Editing an antibody Fv against Enhancer of rudimentary homolog

The target is Enhancer of rudimentary homolog, a small protein from Spirotrichea, a group of ciliates. The binding site is mostly helical, with neighbouring loops.

Target sequence: MSATASTHTVVLLQFTEDENSRTYLDFDSINDALDGICQIYEQKLKVVNQDAQAITYDLCDLINYLDSIRDLSCLTYNDIQKTYIPHGRDWVKSKIYMSLKKQAK

Starting design: VH: QVQLVQSGSELKKPGASVKVSCKASEYDFLLHAINWVKQAPGQGFEWMGWILPLNGKTTYAQGFTGRFVFSLDTSVSTAYLQISSLKAEDTATYYCANTSGGALFYWGQGTTVTVSS VL: DVVMTQTPPSLPVNPGEPASISCRSSQSVNDSDIFNVLHWYLQKPGQSPQLLIYKISNRASGVPDRFSGSGSGTDFTLKISWVEAEDVGVYFCSQRRGHSHTFGGGTKLEIK

The two are predicted to dock like this:
Amino acid sequence: MSATASTHTVVLLQFTEDENSRTYLDFDSINDALDGICQIYEQKLKVVNQDAQAITYDLCDLINYLDSIRDLSCLTYNDIQKTYIPHGRDWVKSKIYMSLKKQAK
Amino acid sequence: QVQLVQSGSELKKPGASVKVSCKASEYDFLLHAINWVKQAPGQGFEWMGWILPLNGKTTYAQGFTGRFVFSLDTSVSTAYLQISSLKAEDTATYYCANTSGGALFYWGQGTTVTVSS
Amino acid sequence: DVVMTQTPPSLPVNPGEPASISCRSSQSVNDSDIFNVLHWYLQKPGQSPQLLIYKISNRASGVPDRFSGSGSGTDFTLKISWVEAEDVGVYFCSQRRGHSHTFGGGTKLEIK
């Protein structure tokens, strides 16, 4: 898998202490997975703000939200080893931070 | 240590404009929103809105959607509040503050704008 | 619109005695929701505000442990276990809802 090619990515979530809040999402690439995680935050933000024009957000607030999720991790497919590589919350936060900084250019 | 240093106090006539600066230091300027807060003499605080240094997008509180403009110069880690067509009710101390931990954590020293004929 | 009501508006206290400040919000606060939180600020005479307590009960860095926050729903309390001369100033509660911050009217703490 080249660094720019698609990488099947599974996001593992448990939103609260309630085990019924467990779920997973899968994506065709790491970037799509990062966008998907940001969209979870954006949907919650949209509900709270009720102003449809307020889909902007502070990066520090996004990071705080990700820390509030009980469990957050990713599995990225390595095509060479034919296996999934696990990544924790800090990896996810770092990748989202870097992705959003690039987009703001 | 984190600092937000604001420009000096201003005496203005009705109808004039003022531009208040807020220079940030000792933290990643792009990571934290810059908020503007108004404190009229002897009164409490009104959140005026914020600007996101990451992308320059702004949100204005109701009541601050007209004559008030937030802007940035990220090359010098500085935020600006411009108030046009000044009115007597604009007499206040204006604070910048950054968002950290969900709160207004670091505050500037305030800039007093006095509008009198 | 959020309305924050603080009581009392003025609080004269003897040094060494406890103090208690109440804050009521027209909109409920949910501790598990980082988009709807309550904070306390102190503005000492001639100074800019400083964060005192965030997310109901967490002391900001450098805040003495004689300050504590509590409450839930719409009713919140800031307590000072014993008042010192340096505690003089105006205390504000604030609710952050989404992006917006709303402040209480303030409580002026004075030494008798």
């Amino acid at each position: 898998m080249s660094a720019t090619a698609s990488t099947h990515t599974v996001v593992l979530l448990q939103f609260t202490e309630d085990e019924n809040s467990r779920t997973y999402l899968d994506f065709d690439s790491i970037n799509d997975a990062l966008d998907g995680i940001c969209q979870i935050y954006e949907q919650k933000l949209k509900v709270v703000n009720q102003d449809a024009q307020a889909i902007t957000y502070d990066l520090c607030d996004l990071i705080n939200y990700l820390d509030s999720i009980r469990d957050l991790s990713c599995l990225t497919y390595n095509d060479i080893q034919k296996t999934y590589i696990p990544h924790g919350r800090d990896w996810v936060k770092s990748k989202i931070y870097m992705s959003l900084k690039k987009q703001a250019k | 240590q984190v600092q937000l240093v604001q420009s000096g106090s201003e005496l203005k006539k009705p109808g004039a404009s003022v531009k208040v600066s807020c220079k940030a230091s000792e933290y990643d300027f792009l990571l934290h929103a810059i908020n503007w807060v108004k404190q009229a003499p002897g009164q409490g605080f009104e959140w005026m809105g914020w600007i996101l240094p990451l992308n320059g997008k702004t949100t204005y509180a109701q009541g601050f959607t007209g004559r008030f403009v937030f802007s940035l110069d990220t090359s010098v880690s500085t935020a600006y509040l411009q108030i046009s067509s000044l009115k007597a009710e604009d007499t206040a101390t204006y604070y910048c503050a950054n968002t950290s931990g969900g709160a207004l954590f670091y505050w500037g020293q305030g800039t007093t704008v006095t509008v009198s004929s | 619109d959020v309305v924050m009501t603080q009581t009392p508006p003025s609080l004269p206290v003897n040094p060494g005695e406890p103090a208690s400040i109440s804050c009521r919000s027209s909109q409920s606060v949910n501790d598990s929701d980082i988009f709807n939180v309550l904070h306390w600020y102190l503005q000492k005479p001639g100074q800019s505000p400083q964060l005192l307590i965030y997310k109901i009960s967490n002391r900001a860095s450098g805040v003495p442990d004689r300050f504590s926050g509590s409450g839930s729903g719409t009713d919140f309390t800031l307590k000072i276990s014993w008042v010192e001369a340096e505690d003089v100033g105006v205390y504000f509660c604030s609710q952050r809802r989404g992006h917006s911050h709303t402040f209480g009217g303030g409580t002026k703490l004075e030494i008798k």

Binder residues carry H: for the heavy chain or L: for the light, and unprefixed residues are the target's. Numbering is sequential along each chain. Every structure and change in binding here is computed, and none is confirmed by measurement.

At the start, the heavy chain covers Thr56 through Cys60 and reaches Tyr97 and Ala104. The light chain meets Tyr41, Leu45, Val48, Asn49, Asn64 and Tyr65, with a salt bridge from L:Arg96 to Asp61. Each variant is built on the best design so far, the working design, and compared with it.

1. Problem: Do H:p.His32Leu and L:p.His99Lys improve complementarity with the target? Solution: No, predicted binding worsens. H:His32 in CDR-H1 rests against Cys60, while L:His99 in CDR-L3 touches Leu45 and hydrogen-bonds to Asn49 and the Thr56 backbone. The variant cannot be placed reliably, and the pair alone cannot show which edit is responsible.

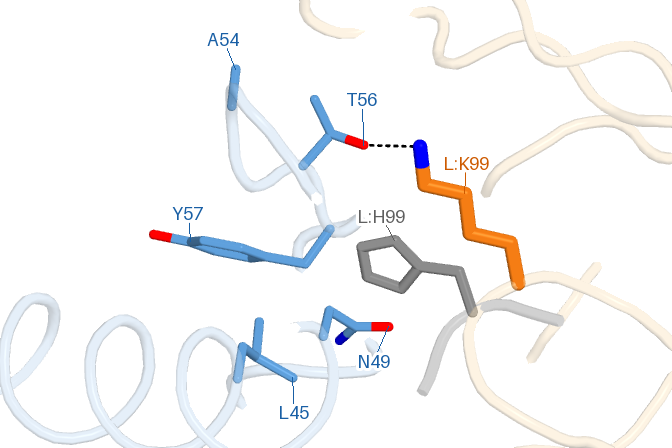
L:p.His99Lys near Leu45, Asn49, Thr56 and Tyr57, with the old side chain gray, the new one orange and the target's residues blue. These views use one predicted model apiece and draw its polar contacts as dashes; the discussion ignores those that don't recur across predictions.

2. Problem: Does L:p.His99Lys alone bind more tightly than the working design? Solution: No, less tightly, by prediction. Again the binding position is uncertain, so this edit is enough to do harm. A flexible, charged lysine probably cannot reproduce histidine's compact mix of ring packing and hydrogen bonding.

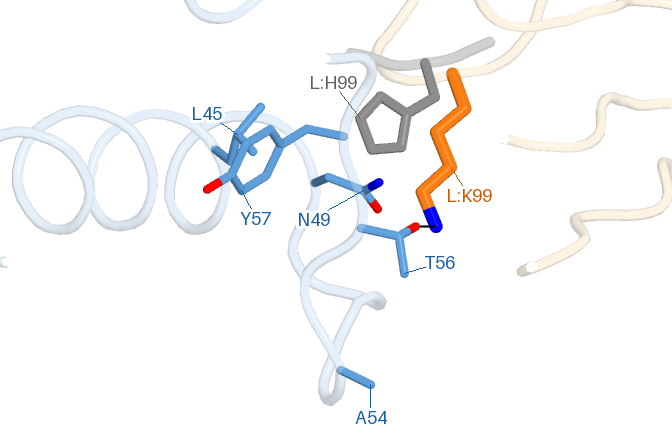
L:p.His99Lys beside Leu45, Asn49, Ala54, Thr56 and Tyr57.

3. Problem: Is L:p.Gly98Ile worth making? Solution: Probably, yes: a large gain in binding is predicted. Glycine at this CDR-L3 position only grazes Val48 and Asn49, whereas isoleucine settles against both. Covering the nonpolar Val48 seems to outweigh losing the L:His99 hydrogen bond to Asn49 and the H:Lys57 packing against Thr56. This becomes the working design.

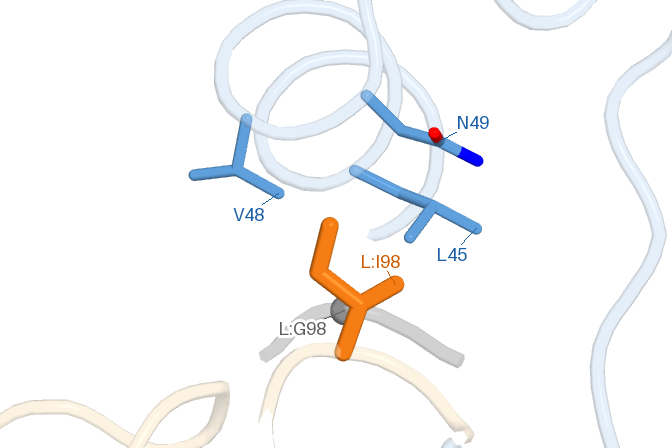
L:p.Gly98Ile beside Leu45, Val48 and Asn49.

4. Problem: The L:p.Phe35Leu variant and the working design bind about equally. True or false? Solution: True, as modelled. The CDR-L1 phenylalanine spans Tyr41, Lys44, Leu45 and Val48; leucine keeps only Leu45. However, L:Asp33 gains a salt bridge to Lys44, and L:Ile34 moves from Tyr41 and Tyr65 to Asp61 and Asn64, which may compensate. L:Phe35 stays.

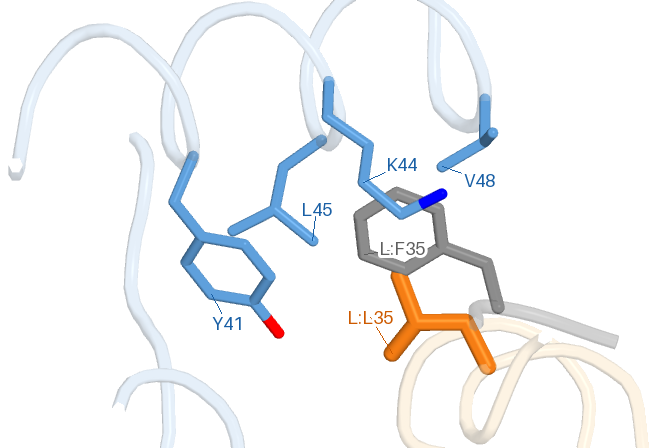
L:p.Phe35Leu facing Tyr41, Lys44, Leu45 and Val48.

5. Problem: Are H:p.Leu30Phe and H:p.Leu54Met together predicted to improve on the working design? Solution: Yes, an improvement. In CDR-H1, H:Leu30 reaches only Lys101, but phenylalanine also meets Leu59, Tyr97, Leu100 and Ala104. In CDR-H2, position 54 gives up Leu100, Lys101 and Ala104 for Leu59. H:Asp28 adds packing against Tyr97, and L:His99 against Tyr57. The ring plausibly fills a largely nonpolar patch while methionine makes room, though neither edit is isolated. Both carry forward.

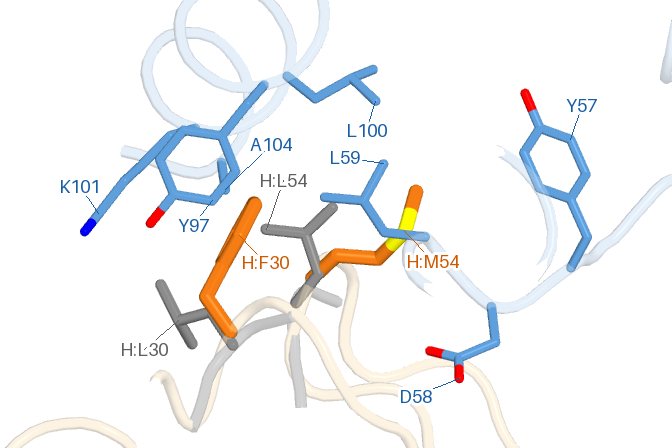
H:p.Leu30Phe and H:p.Leu54Met around Leu59, Tyr97, Leu100, Lys101 and Ala104.

6. Problem: Does H:p.Asp28Pro improve complementarity with the target? Solution: No, predicted binding worsens sharply. H:Asp28 in CDR-H1 lies against Tyr97 and hydrogen-bonds to it. Proline's side chain cannot make that bond and may distort the loop, although the modelled complex is too uncertain to show this.

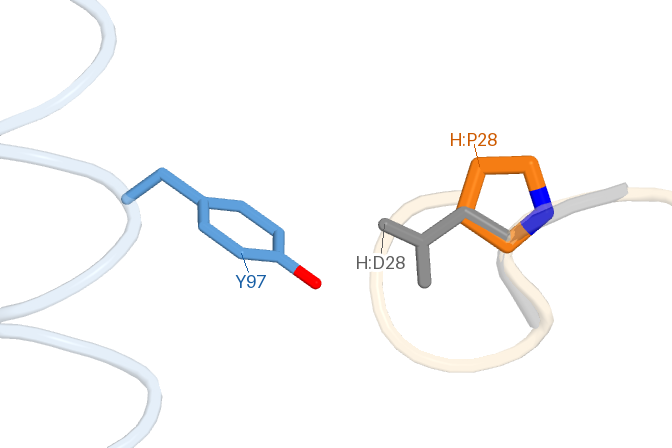
H:p.Asp28Pro near Tyr97, with the variant laid onto the earlier design's pose.

7. Problem: Does the L:p.Ile98Asp variant bind more tightly than the working design? Solution: No, it is expected to bind far less tightly. Aspartate keeps touching Asn49 and adds a hydrogen bond to it, but abandons Val48, while L:His99 loses Leu45. Both aspartate and glycine trail isoleucine, suggesting that this position needs nonpolar bulk.

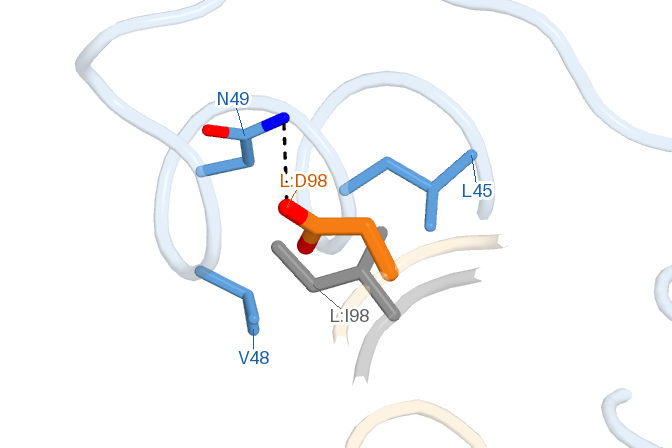
L:p.Ile98Asp next to Leu45, Val48 and Asn49.

8. Problem: Are H:p.Thr99Leu and L:p.Ile34Glu worth making? Solution: Probably not; binding is predicted to fall steeply. H:Thr99 in CDR-H3 skims Asp58, Cys60 and Asp61, and leucine presses against Asp58. In CDR-L1, L:Ile34 leans on Tyr41 and Tyr65, while glutamate finds no lasting partner. H:Met54 gains Asp58, but H:Leu52 and L:His99 lose Tyr57, and the latter also Leu45. Either a greasy group beside an acid or a charge beside aromatic rings could be costly.

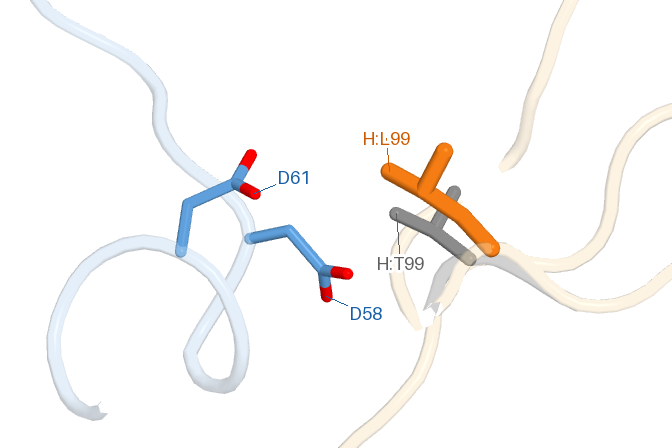
H:p.Thr99Leu near Asp58 and Asp61.

9. Problem: The L:p.Phe35Ile variant and the working design bind about equally. True or false? Solution: False; the variant is predicted to bind worse. Isoleucine holds Leu45 and Val48 but drops Tyr41 and Lys44. H:Met54 gains Leu100, while L:His99 loses Leu45, Tyr57 and its bond to the Thr56 backbone. Since leucine was tolerated on an earlier working design, the trouble may be isoleucine's branching near the backbone more than the missing ring.

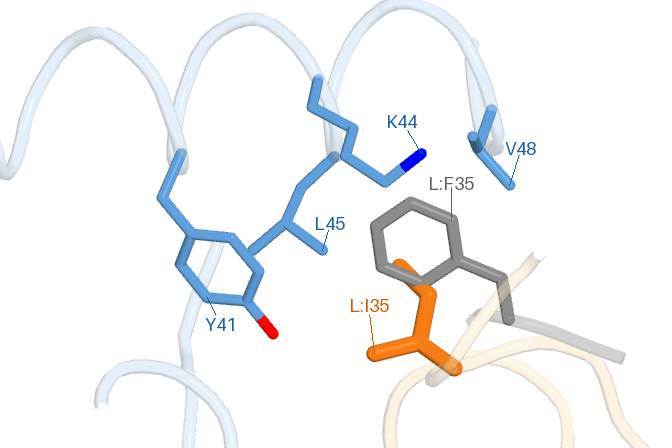
L:p.Phe35Ile facing Tyr41, Lys44, Leu45 and Val48.

10. Problem: Is H:p.Asp28Glu predicted to improve on the working design? Solution: No, it is a large step backward, and no dependable arrangement of the complex emerges. Glutamate keeps the charge but is one carbon longer. With proline also faring badly, the likely requirement is aspartate's particular reach to Tyr97 or its effect on the loop's shape.

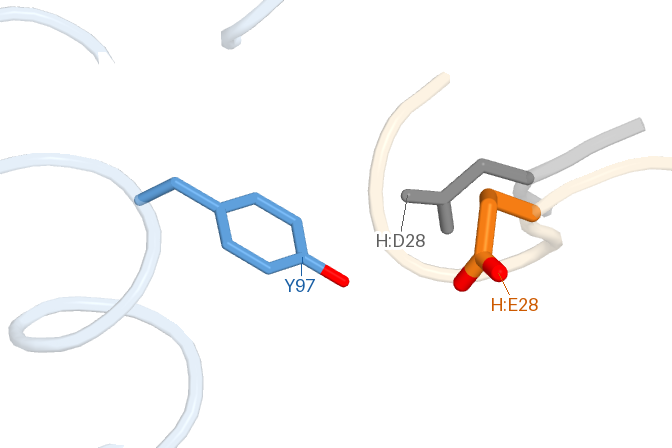
H:p.Asp28Glu near Tyr97.

11. Problem: Do H:p.Asp28Asn, H:p.Phe30Tyr and H:p.Thr99Ile improve complementarity with the target? Solution: No, computed binding worsens greatly. The edits neutralise Tyr97's partner, add a hydroxyl to the ring beside Leu59 and Leu100, and put a nonpolar group near Asp58 and Asp61. Each could hurt, but the variant's placement is too doubtful to reveal new contacts.

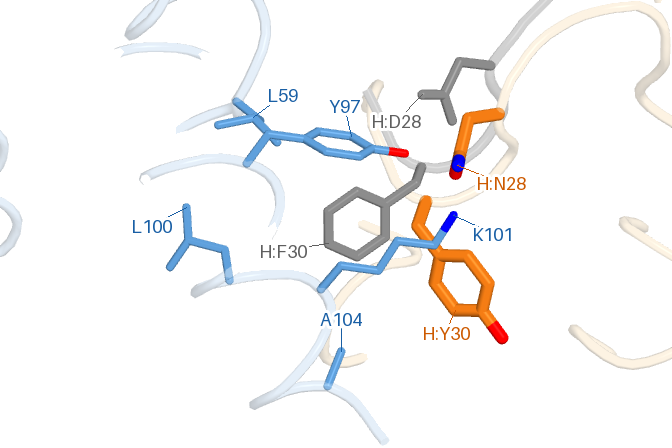
H:p.Phe30Tyr and H:p.Asp28Asn near Leu59, Tyr97, Leu100 and Lys101, with the variant laid onto the earlier design's pose.

12. Problem: Does a variant with H:p.His32Leu, H:p.Gly101Glu and L:p.Ile34Leu bind more tightly than the working design? Solution: No, far less tightly, by prediction. Beforehand, H:His32 touches Cys60, H:Gly101 in CDR-H3 brushes Cys60 and Asn64, and L:Ile34 meets Tyr41 and Tyr65. Afterwards, there is no trustworthy complex to inspect. Adding an acid near this acidic stretch may be unfavourable, but no edit can be singled out.

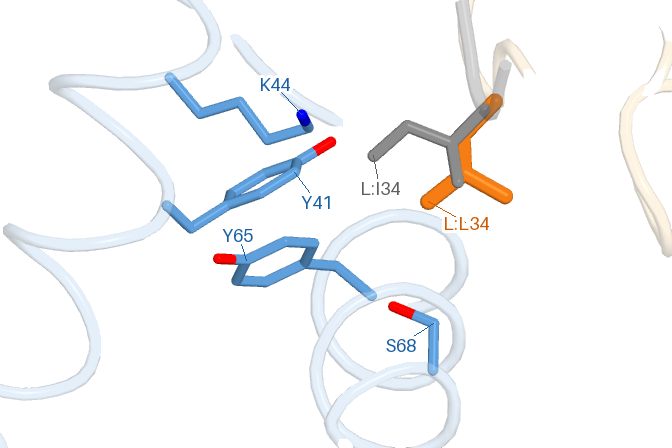
L:p.Ile34Leu among Tyr41, Lys44, Tyr65 and Ser68.

13. Problem: Are H:p.Lys57His, H:p.Ser100Gln and H:p.Gly101Phe worth making? Solution: Probably, yes: a gain in binding is predicted. In CDR-H2, histidine turns lysine's faint touch on Thr56 into a hydrogen bond. In CDR-H3, phenylalanine lies against Asn64, which glycine hardly reached, and glutamine, like serine, only brushes Cys60. L:His99 loses its bond to the Thr56 backbone. The new bond and added surface may both help, and all three edits join the working design.

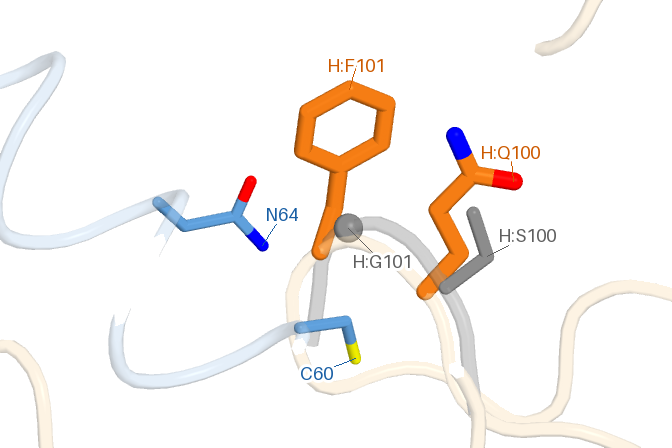
H:p.Gly101Phe and H:p.Ser100Gln beside Cys60 and Asn64.

14. Problem: A variant with H:p.Phe30Leu, H:p.Thr99Arg and L:p.Ile98Gly binds about as well as the working design. True or false? Solution: False; it is predicted to bind much worse. H:Thr99 now rests against Cys60; arginine instead forms salt bridges with Asp58 and Asp61, and H:Asp28 gains one with Lys101. But H:Leu30 and L:Gly98 hold nothing steadily, and H:Phe101 leaves Asn64. The new charge pairs apparently cannot make up for the lost packing, though arginine's own effect is unknown.

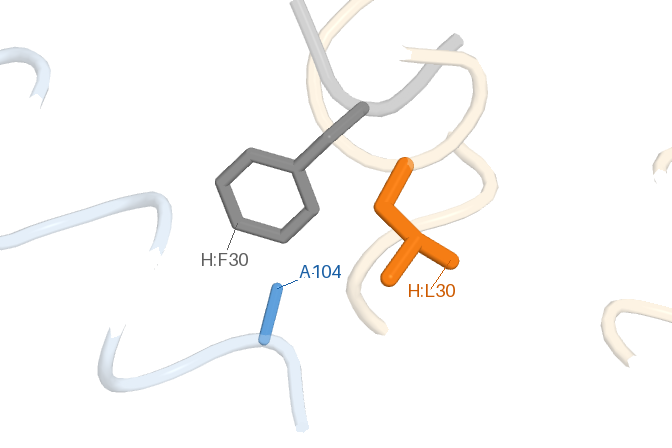
H:p.Phe30Leu near Ala104, with the old binder laid onto the new pose.

15. Problem: Is L:p.Val29Ile predicted to improve on the working design? Solution: No, the two are roughly equal. Neither side chain at this CDR-L1 position keeps in contact with the target, so the extra carbon presumably has little to offer. Valine stays.

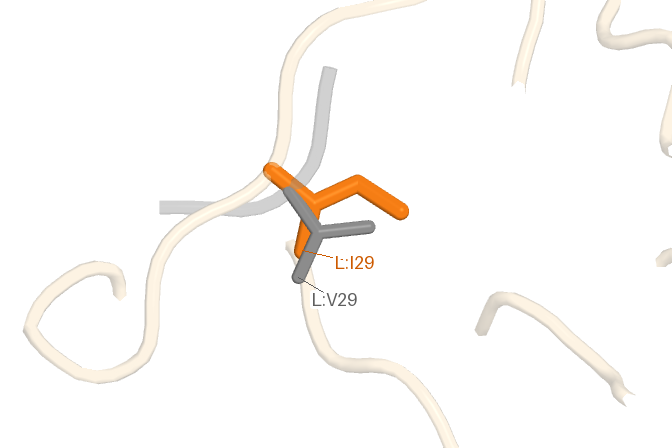
L:p.Val29Ile, with no target residue close enough to be drawn.

16. Problem: Do H:p.His32Leu and H:p.Phe101Tyr improve complementarity with the target? Solution: No, predicted binding drops a long way. Leucine still touches Cys60, but tyrosine scarcely reaches Asn64. H:Leu31 loses its backbone hydrogen bond with Cys60, and H:Asp28 and H:Phe30 lose their packing against Tyr97, despite a new salt bridge from H:Asp28 to Lys101. CDR-H1 seems to be displaced. Every variant with H:Leu32 has fared worse, though always with other edits present.

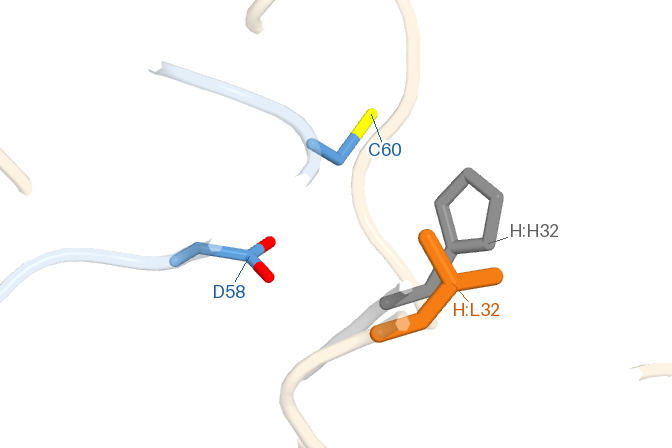
H:p.His32Leu beside Asp58 and Cys60.

17. Problem: Does a variant with H:p.Phe30Leu, H:p.Phe101Glu and L:p.Ile98Gly bind more tightly than the working design? Solution: No, it is modelled as far weaker. Firm packing fades to glancing contact at each position: H:Leu30 with Lys101, H:Glu101 with Asn64, and L:Gly98 with Val48 and Asn49. Gains nearby, such as H:Met54 reaching Ala104, evidently do not replace the lost nonpolar bulk.

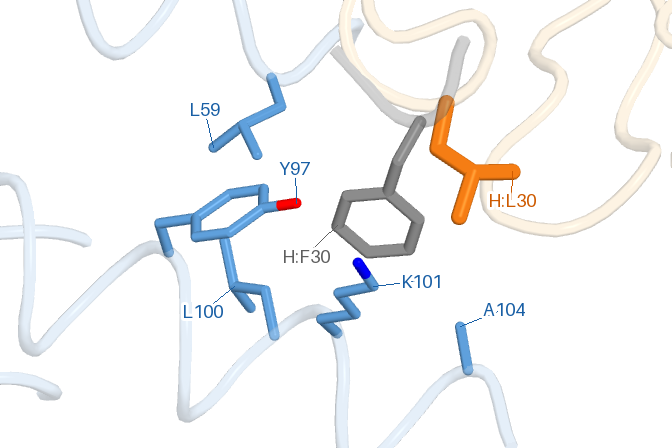
H:p.Phe30Leu facing Leu59, Tyr97, Leu100, Lys101 and Ala104.

The best design overall is variant 13, which carries H:p.Leu30Phe, H:p.Leu54Met, H:p.Lys57His, H:p.Ser100Gln, H:p.Gly101Phe and L:p.Gly98Ile. Its interface is modelled with confidence, and it is predicted to bind far better than the starting design.

Final design: VH: QVQLVQSGSELKKPGASVKVSCKASEYDFFLHAINWVKQAPGQGFEWMGWILPMNGHTTYAQGFTGRFVFSLDTSVSTAYLQISSLKAEDTATYYCANTQFGALFYWGQGTTVTVSS VL: DVVMTQTPPSLPVNPGEPASISCRSSQSVNDSDIFNVLHWYLQKPGQSPQLLIYKISNRASGVPDRFSGSGSGTDFTLKISWVEAEDVGVYFCSQRRIHSHTFGGGTKLEIK

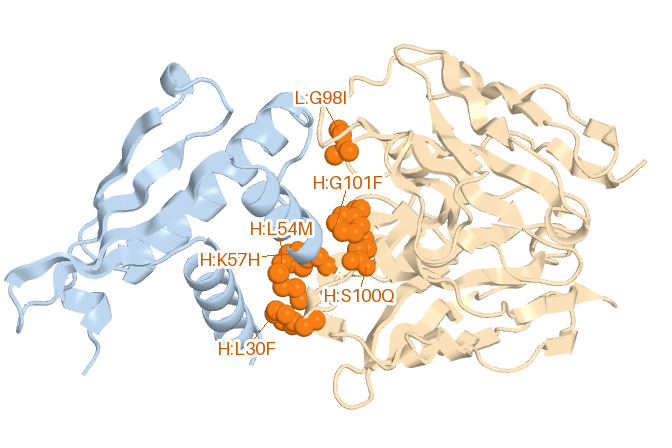
The whole final complex, with the target pale blue, the binder pale orange and the side chains that differ from the start as orange spheres.

What does this target want from a binder? The predictions favour nonpolar bulk at its helices. The clearest case is L:Ile98 over Val48. H:Phe30 in the patch around Leu59, Tyr97 and Leu100 and H:Phe101 against Asn64 fit the same pattern, although each arrives with other edits. L:Ile34 covers Tyr41 and Tyr65, and position L:35 takes phenylalanine or leucine against Leu45.

The predictions also favour keeping specific polar partners: H:Asp28 at Tyr97, H:His32 at Cys60, H:His57 at Thr56, and L:His99 between Leu45 and Tyr57. Throughout the improvements, the final grip retains backbone hydrogen bonds from H:Leu31 to Cys60 and H:Ala33 to Asp58, along with the salt bridge from L:Arg96 to Asp61.

They argue against proline or glutamate at H:28, isoleucine at L:35, aspartate or glycine at L:98 and lysine at L:99, and more tentatively against leucine at H:32 or larger residues at H:99. Above all, they discourage trading well-fitted nonpolar contact for a new hydrogen bond or salt bridge.